Nanobody mutations against a Streptomyces guanylate cyclase domain-containing protein

The target is a guanylate cyclase domain-containing protein from Streptomyces, possibly just one domain of it. The site combines helix, strand and loop surfaces, with hydrophobic side chains beside charged ones. All structures and binding outcomes here are computed rather than measured.

Target sequence: MNRMKGFSRRPLFSVDAEGYGRSHPRRQHWIQDAIDRVLTQAATEVGFERERWQTQLAGDSAFSVLGADESEPLLVDDFVRHLDSGLREVNDGREAGARLRLRAAFHHGVAVPARGGFSDRGAVETARILDCKPLREALRLSPSAVLAVAVSREVFHTVIGGAYTTLRAEEFREARVRSKEFDDAVWIRVPGGDVHALGSLEGDEPPVAPAAPGVPTAPAQPAAPAQTPVRDQRAELVFEAPVHGSVIGIVNEYRA

Starting nanobody: EVQLVESGGGLVQPGGSLRLSCAASGFTFSDYDMSWVRQAPGKGLEWIGVILSGGYPFYNPSLKSLVTISRDNSKNTLYLQMNSLRAEDTATYYCARVDEDSNDLWLDGLDIWGQGTTVTVSS

Structure prediction before any mutation:
């Protein structure tokens, strides 16, 4: 453990699309474009400057680190509301099997400048939460939903429990995540639905004789203009979003 | 015996594309995060990126536009797709496994390495 690293705690989030790898290449490109557009529009509606976020796009996934002074309450509440609305708009007129449906994970964690990018603990923990079985099941068990959300313990207790949002704690359902080094609870919500009415989110794990399906048409290569080469300790990704004026990205000022 | 064996290296023209493979054996591949690292002649190691066991990749930001990391857990194989190659991408490319007990996915967290495969970009 490198105890000499400096600490920088940041709001983080990531999204991932259901069923991307099994889709035709034309649909994969549509999914990528749709995710970017919906995230940009949601950020604009709330007044975030998404171009100032450090973002990595990888196929159907987007991972973002916000500035330390950007509002977590707006992120987990208003931004999610607009994300849900935007997803419903891009799905308008599409058959149920062709709809874009996202899992989203929100975390507040250590984002320490590391040589070469997003290998920091906060980013990895966010990815573990995003991939967790309870969140995947929450979306799967909610066929009319377009979004399922998980927040980490710190986000739940500080932001939701502190009553800084319009969301009540009762809208979330606690679930356990055990994924490599990450062993903690998360709190899951399905906008427009009732997460408590779902069956088991930690249901029996089926015997898995074969590994996951073969190489999908792999996650699309990261296409976003995602990094600033001069900041060699972390990735810096900027999307085109209207300016909302807080913090311009993460800088490498933290030194261990 | 834990082994990682890279293949697919060779000579390629500037602007070309190349896909490297890494065959893994001796461990449960799907349980491990995996990484690619390269070393140009006379230079130090350069971390390319990592792909988590669940399939989510993280990249070195200076290389992100050039590379895509993927994995096929049914074939125990890690892949590196490289596009728009330039002479400075000439290097030995290594596949590496992330130590199960490490909280660091960077170079210090890699416990098993392949022998490497050489990519030469030259006209």
């Amino acid at each position: 453990m490198n105890r000499m690293k400096g600490f920088s705690r940041r709001p983080l989030f990531s999204v991932d699309a259901e069923g991307y790898g099994r889709s035709h290449p034309r649909r994969q490109h549509w999914i990528q474009d749709a995710i970017d557009r919906v995230l940009t529009q949601a950020a604009t509606e709330v007044g975030f400057e998404r171009e100032r976020w450090q973002t990595q796009l990888a196929g159907d996934s987007a991972f973002s680190v916000l500035g330390a002074d950007e509002s977590e309450p707006l992120l987990v509440d208003d931004f999610v509301r607009h994300l849900d609305s935007g997803l419903r708009e891009v799905n308008d007129g599409r058959e149920a099997g062709a709809r874009l449906r996202l899992r989203a994970a929100f975390h507040h964690g250590v984002a320490v400048p590391a040589r070469g990018g997003f290998s920091d603990r906060g980013a990895v923990e966010t990815a573990r939460i995003l991939d967790c079985k309870p969140l995947r099941e929450a979306l799967r068990l909610s066929p009319s939903a377009v979004l399922a959300v998980a927040v980490s313990r710190e986000v739940f207790h500080t932001v939701i429990g502190g009553a800084y949002t319009t969301l009540r704690a009762e809208e979330f359902r606690e679930a356990r995540v055990r994924s490599k080094e990450f062993d903690d609870a998360v709190w899951i919500r399905v906008p427009g639905g009732d997460v408590h009415a779902l069956g088991s989110l930690e249901g029996d794990e089926p015997p898995v004789a074969p590994a996951a399906p073969g190489v999908p048409t792999a996650p699309a290569q990261p296409a976003a203009p995602a990094q600033t080469p001069v900041r060699d300790q972390r990735a810096e990704l900027v999307f085109e979003a209207p300016v909302h004026g807080s913090v311009i990205g993460i800088v490498n000022e933290y030194r261990a | 015996e834990v082994q990682l064996v890279e293949s697919g290296g060779g000579l390629v023209q500037p602007g070309g594309s190349l896909r490297l493979s890494c065959a893994a054996s001796g461990f449960t591949f799907s349980d491990y995060d995996m990484s690619w690292v390269r070393q140009a002649p006379g230079k130090g190691l350069e971390w390319i990126g990592v792909i988590l066991s669940g399939g989510y990749p993280f990249y070195n930001p200076s290389l992100k536009s050039l590379v895509t990391i993927s994995r096929d857990n049914s074939k125990n194989t890690l892949y590196l797709q490289m596009n728009s190659l330039r002479a400075e991408d000439t290097a030995t490319y290594y596949c590496a496994r992330v130590d199960e007990d490490s909280n660091d996915l960077w170079l210090d967290g890699l416990d098993i390495w392949g022998q490497g495969t050489t990519v030469t970009v030259s006209s």

Numbering is sequential along each chain, not by an antibody scheme. Initially, the binder's CDR2 loop lays Tyr56 and Phe58 against target Phe63 and Ala127, CDR1 pairs Asp33 with target Arg128, and CDR3 meets target Val124 and Arg115. Each step mutates the reference, the best design so far.

Step 1, F58Y/D104N, ranks worse than the starting design. Binder Phe58 sits against target Phe63, Phe118, Ala123 and Ala127, a nonpolar patch that may not suit an added hydroxyl. Binder Asp104 has no stable contact, but the variant cannot be placed reliably, so neither mutation is cleared.

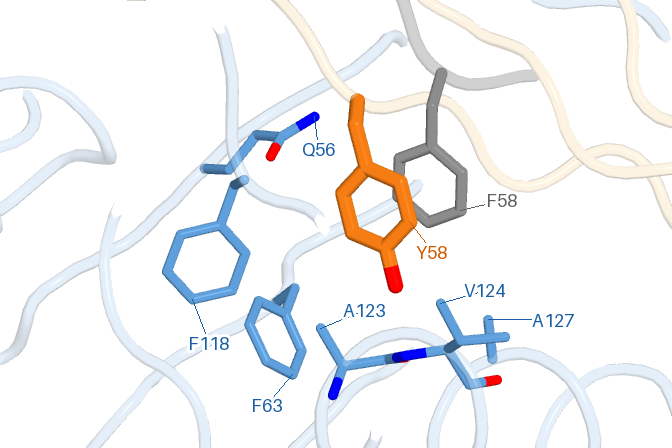
F58Y beside target Phe63, Phe118 and Ala127, with the old side chain gray, the new one orange and target residues blue. Throughout, dashed lines are the polar contacts of just the one model drawn; the text follows the consensus of the predictions, so the two can differ.

In step 2, L52Y/F58A is expected to reduce affinity. Alanine removes the ring covering that patch, while tyrosine adds bulk where binder Leu52 grazes target Ala127 and Arg128. Either could explain why no dependable pose emerges.

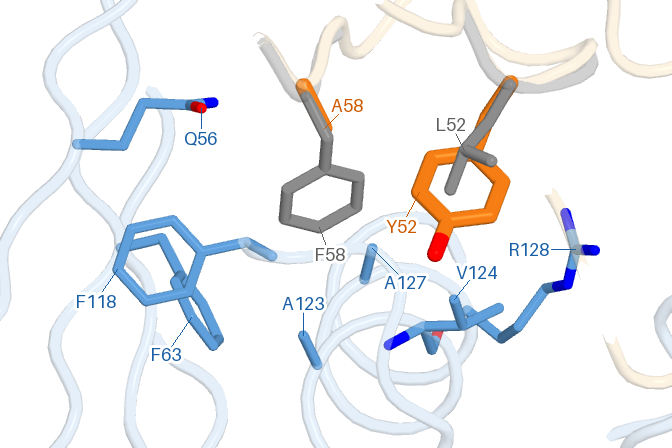
L52Y/F58A laid onto the earlier pose, near target Phe63, Phe118 and Arg128.

Step 3, P57K/W106D, ranks about level with the reference and is not kept. In CDR2, binder Pro57 had a backbone hydrogen bond to target Gln56 and touched Ala58; in CDR3, Trp106 leaned on target Arg115. Neither replacement holds a contact, but the nanobody sits differently, which may offset the losses.

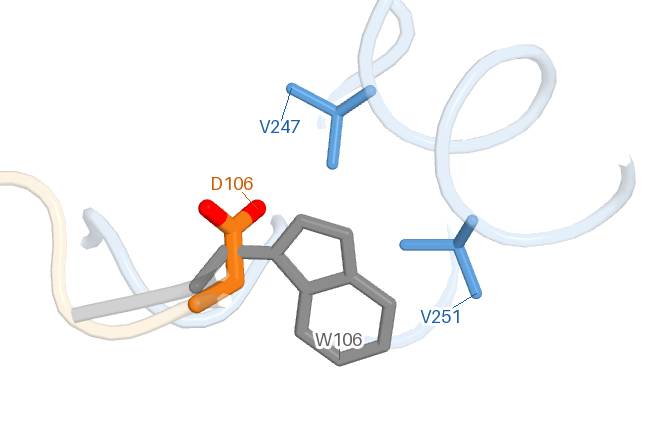
W106D near target Val247 and Val251, with the old binder laid onto the new pose.

D33S/P57K, step 4, is predicted to be harmful, and its placement is uncertain. Neutral serine cannot keep binder Asp33's salt bridge to target Arg128. Because P57K was tolerated in another pairing, the missing charge is the likelier cause.

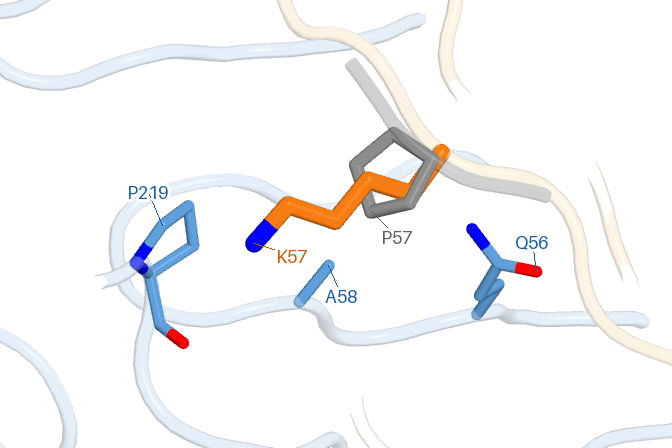
P57K laid onto the earlier pose, beside target Gln56 and Ala58.

Step 5, G54P/F58V, is expected to give a weaker binder, with no clear pose. Valine is hydrophobic but probably too short to cover the patch under binder Phe58. Proline may also strain CDR2 where Gly54 brushes target Asp131.

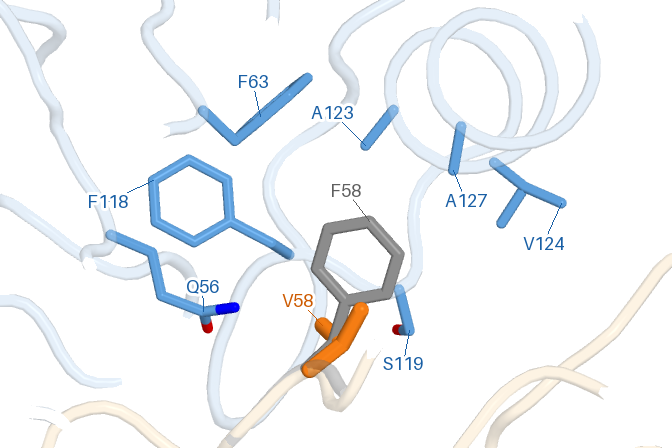
F58V laid onto the earlier pose, among target Phe63, Phe118 and Ala123.

Step 6, Y56F/W106D, is expected to enhance affinity and becomes the reference. Binder Tyr56 lay against target Ser61, Phe63 and Ala127 and hydrogen-bonded to the Phe63 backbone. Phenylalanine gives up that bond but, in a shifted pose, keeps the packing and reaches target Ser14 and Leu130. Without a hydroxyl to satisfy, the ring may settle better between strand and helix. Binder Asp106 loses tryptophan's packing on target Arg115, and the two effects are not separated.

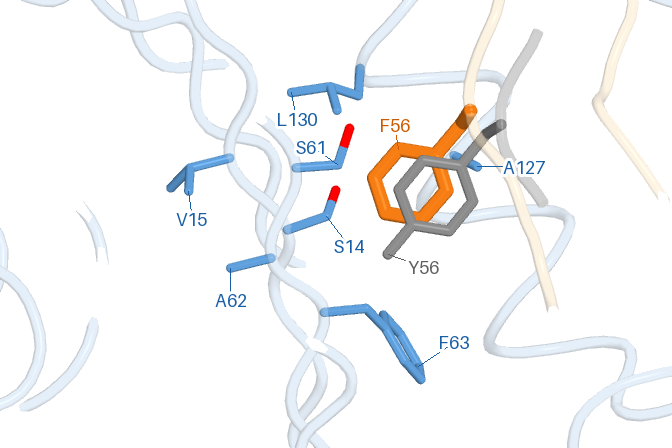
Y56F among target Ser14, Ser61, Phe63, Ala127 and Leu130.

Step 7, L52T/G54R, ranks far worse and cannot be positioned with confidence. Binder Leu52 now rests on target Arg128, which the shorter threonine may miss. Binder Gly54 skims target Asp131 and Arg136, so arginine there could bring crowding or repulsion despite the nearby acid.

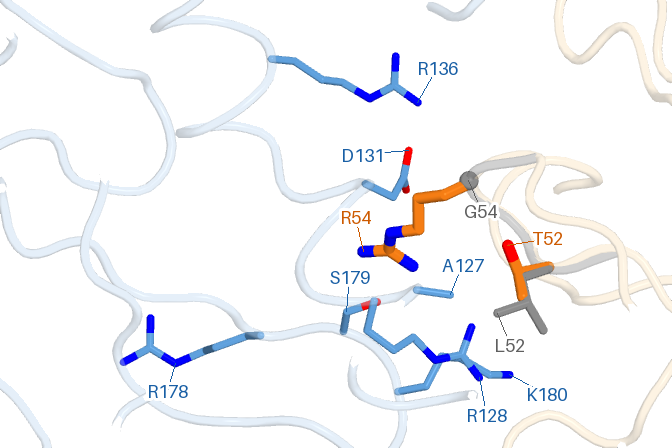
L52T/G54R laid onto the earlier pose, near target Arg128, Asp131 and Arg136.

A much weaker binder is expected from step 8, L52T/F56L. Both CDR2 side chains shrink, one facing target Arg128 and the other the pocket around target Phe63 and Leu130. Lost packing is plausible, though no trustworthy pose confirms it.

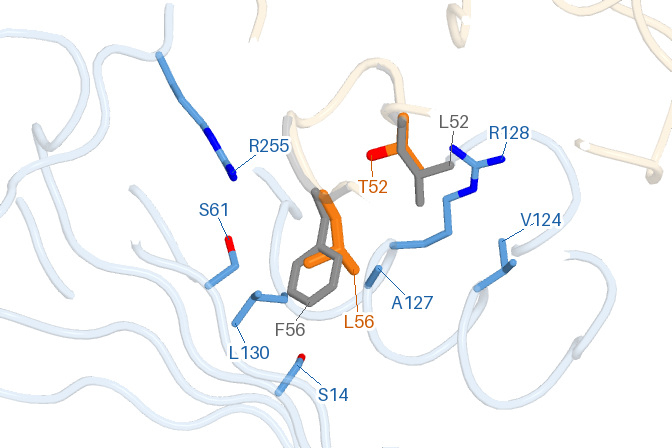
L52T/F56L laid onto the earlier pose, near target Ser61, Arg128 and Leu130.

Step 9, F56L/D99K, ranks worse. The nanobody sits differently, and its Leu56 retains only target Phe63 from the ring's partners, suggesting that a branched chain fills this space less well. Binder position 99 makes no lasting contact with either charge, so contacts do not reveal its role.

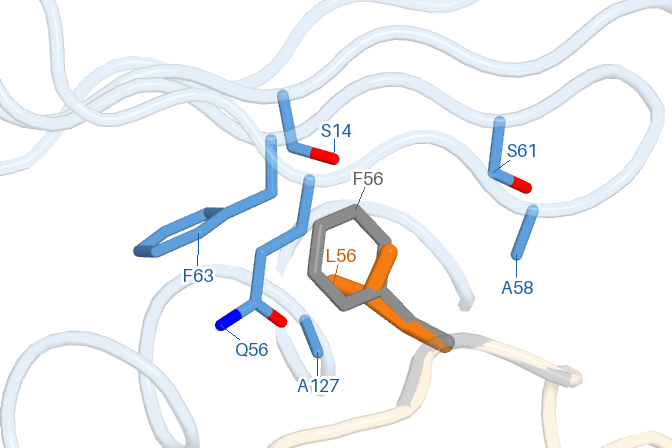
F56L near target Ser61, Phe63 and Ala127, with the old binder laid onto the new pose.

D31Q/F56E, step 10, is predicted to be very harmful, leaving the pose unresolved. Binder Asp31 only grazes target Lys180, whereas binder Phe56 is extensively packed. Burying a charged glutamate in the ring's place is probably the greater cost.

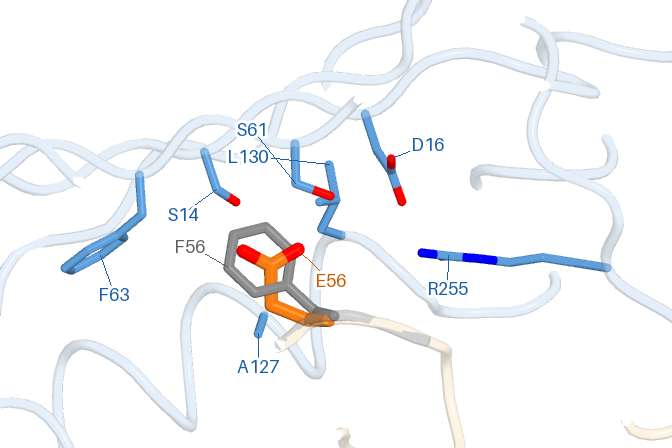
F56E laid onto the earlier pose, near target Asp16, Phe63 and Leu130.

Step 11, D33E/F58T, is expected to reduce affinity sharply and yields no reliable structure. Glutamate keeps the charge that pairs with target Arg128, but its length may spoil the geometry. Small, polar threonine seems a poor match for the hydrophobic patch, which now includes target Val124.

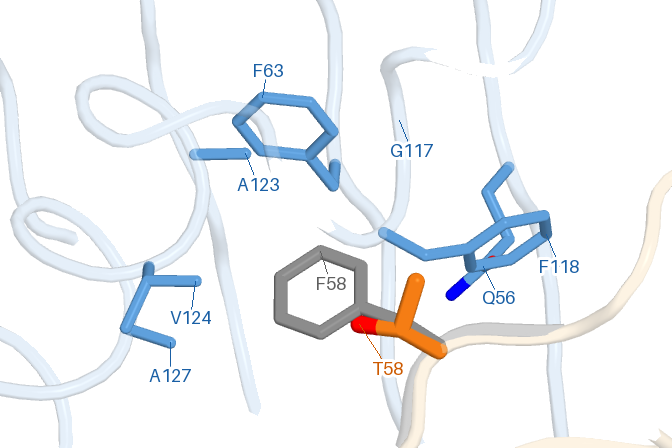
F58T laid onto the earlier pose, near target Phe63, Phe118 and Val124.

Step 12, L105H/L107I, ranks better and is carried forward. Binder His105 keeps leucine's contact with target Val124 and adds packing and a backbone-to-backbone hydrogen bond with target Ser119. Binder position 107, previously unengaged, meets target Arg115, and the shifted pose brings framework Pro61 onto target Gly116. CDR3 appears to fit this target loop more closely, through either mutation or both.

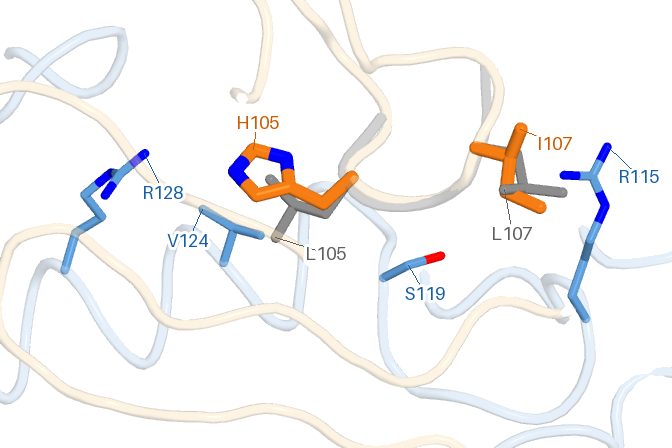
L105H/L107I near target Arg115, Ser119 and Val124, with the old binder laid onto the new pose.

S53F/D106G, step 13, is predicted to be helpful and gives the next reference. Binder Ser53 scarcely reached target Arg128 and Lys180; phenylalanine lies against both, plausibly using their long hydrocarbon stems. Glycine removes an acid that only brushed the target loop around Ser119. As the pose adjusts, binder Asn103 gains target Arg121 and the Pro61 contact disappears, so the ring cannot take sole credit.

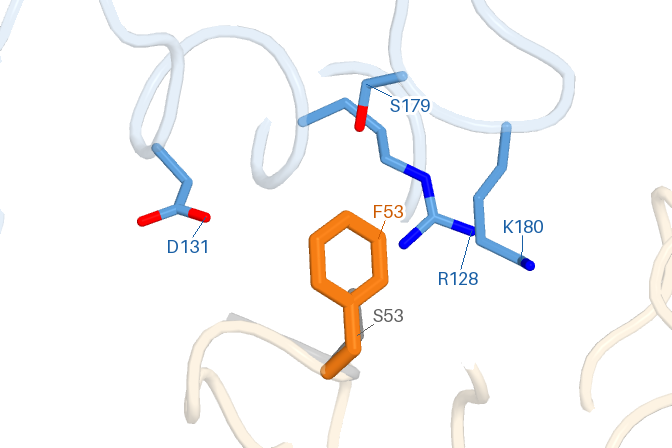
S53F near target Arg128 and Lys180, with the old binder laid onto the new pose.

Step 14, E100M/D104H, is expected to reduce affinity. Binder His104 settles on target Ser119, while binder Met100 makes only glancing contacts around target Lys180. However, the pose shifts: binder Asp31 loses its backbone hydrogen bond to Lys180, binder Phe53 leaves that lysine, and framework Trp47 leaves Ser119. These losses apparently outweigh the local gain.

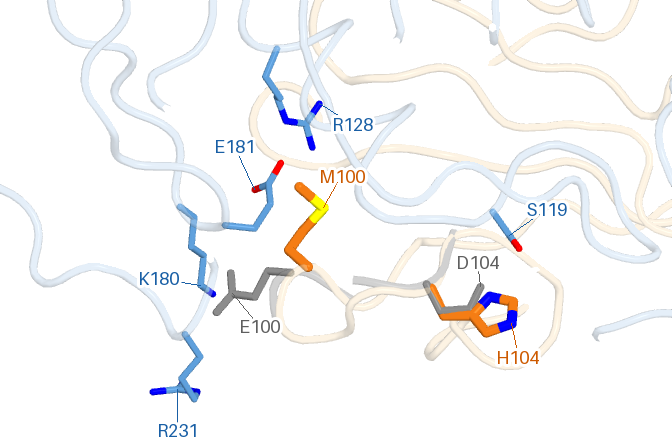
E100M/D104H beside target Ser119, Arg128, Lys180 and Glu181.

Step 15, F56Y/H105L, ranks far worse. Both starting residues return, in a different pose. Binder Tyr56 holds only target Ser61 and Ala127, and binder Leu105 keeps target Val124 but loses Ser119. This supports Phe56 and His105 as a pair without dividing the credit.

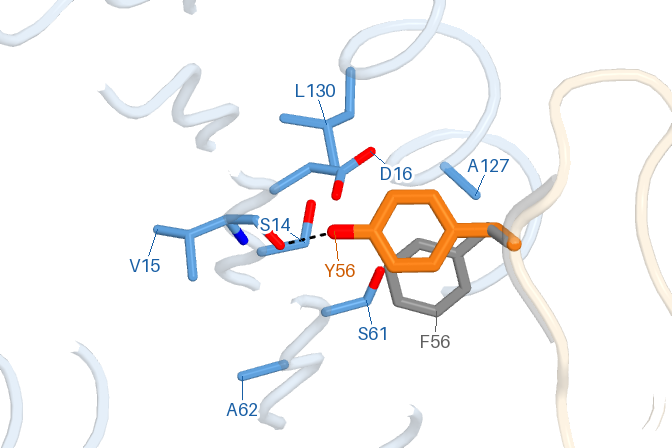
F56Y near target Ser61, Ala127 and Leu130, with the old binder laid onto the new pose.

With Y59D/G106T, step 16 is expected to produce a far weaker binder. The nanobody is repositioned, losing the backbone hydrogen bond between its Tyr59 and target Gln56, and Gly106's light touch on target Ser119. Even a backbone bond may depend on side chains that shape the loops.

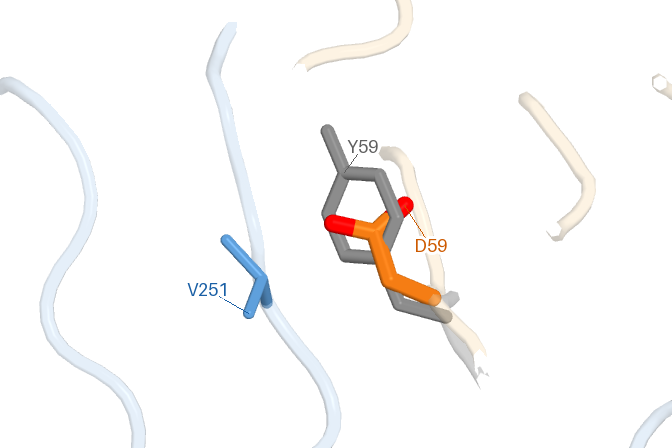
Y59D near target Val251, with the old binder laid onto the new pose.

Step 17, G54Y/F56L, is predicted to be very harmful, with no convincing pose. Leucine again removes the ring from the pocket, and tyrosine may be too bulky where binder Gly54 approaches target Asp131.

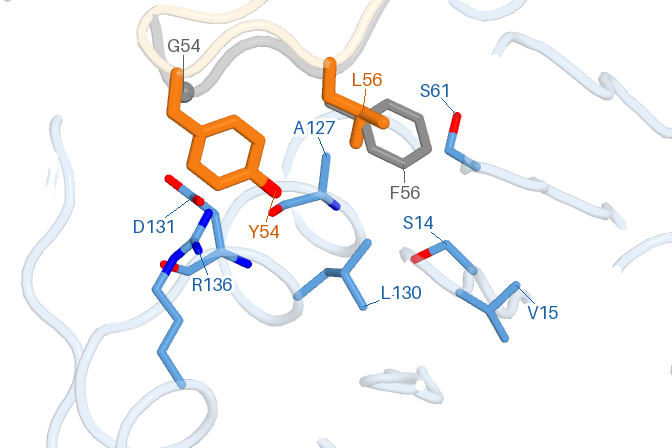
G54Y/F56L laid onto the earlier pose, near target Ser61, Leu130 and Asp131.

The best design is that of step 13. It carries S53F/Y56F/L105H/W106G/L107I, ranks far better than the start and has a confidently predicted interface.

Final nanobody: EVQLVESGGGLVQPGGSLRLSCAASGFTFSDYDMSWVRQAPGKGLEWIGVILFGGFPFYNPSLKSLVTISRDNSKNTLYLQMNSLRAEDTATYYCARVDEDSNDHGIDGLDIWGQGTTVTVSS

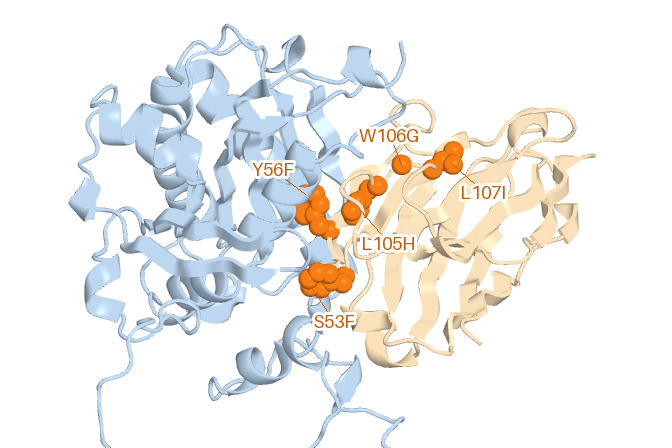
The final complex, with the target pale blue, the binder pale orange and side chains that differ from the start as orange spheres.

Because mutations came in pairs, preferences at single positions remain inferences. The predictions favor an aromatic CDR2: Phe56 against target Ser61, Phe63 and Leu130, Phe58 on the patch around target Phe118, and Phe53 along target Arg128 and Lys180. Around this core, they favor binder Asp33 for the salt bridge to target Arg128, and His105 against target Ser119 and Val124, accompanied by Gly106 and Ile107. They also favor preserving the backbone hydrogen bonds linking binder Pro57 and Tyr59 to target Gln56, and binder Asp31 to target Lys180. In the binder, they disfavor smaller, charged or hydroxyl-bearing residues at 56 and 58, bulky or rigid replacements for Gly54, and changes to Asp33 or Leu52.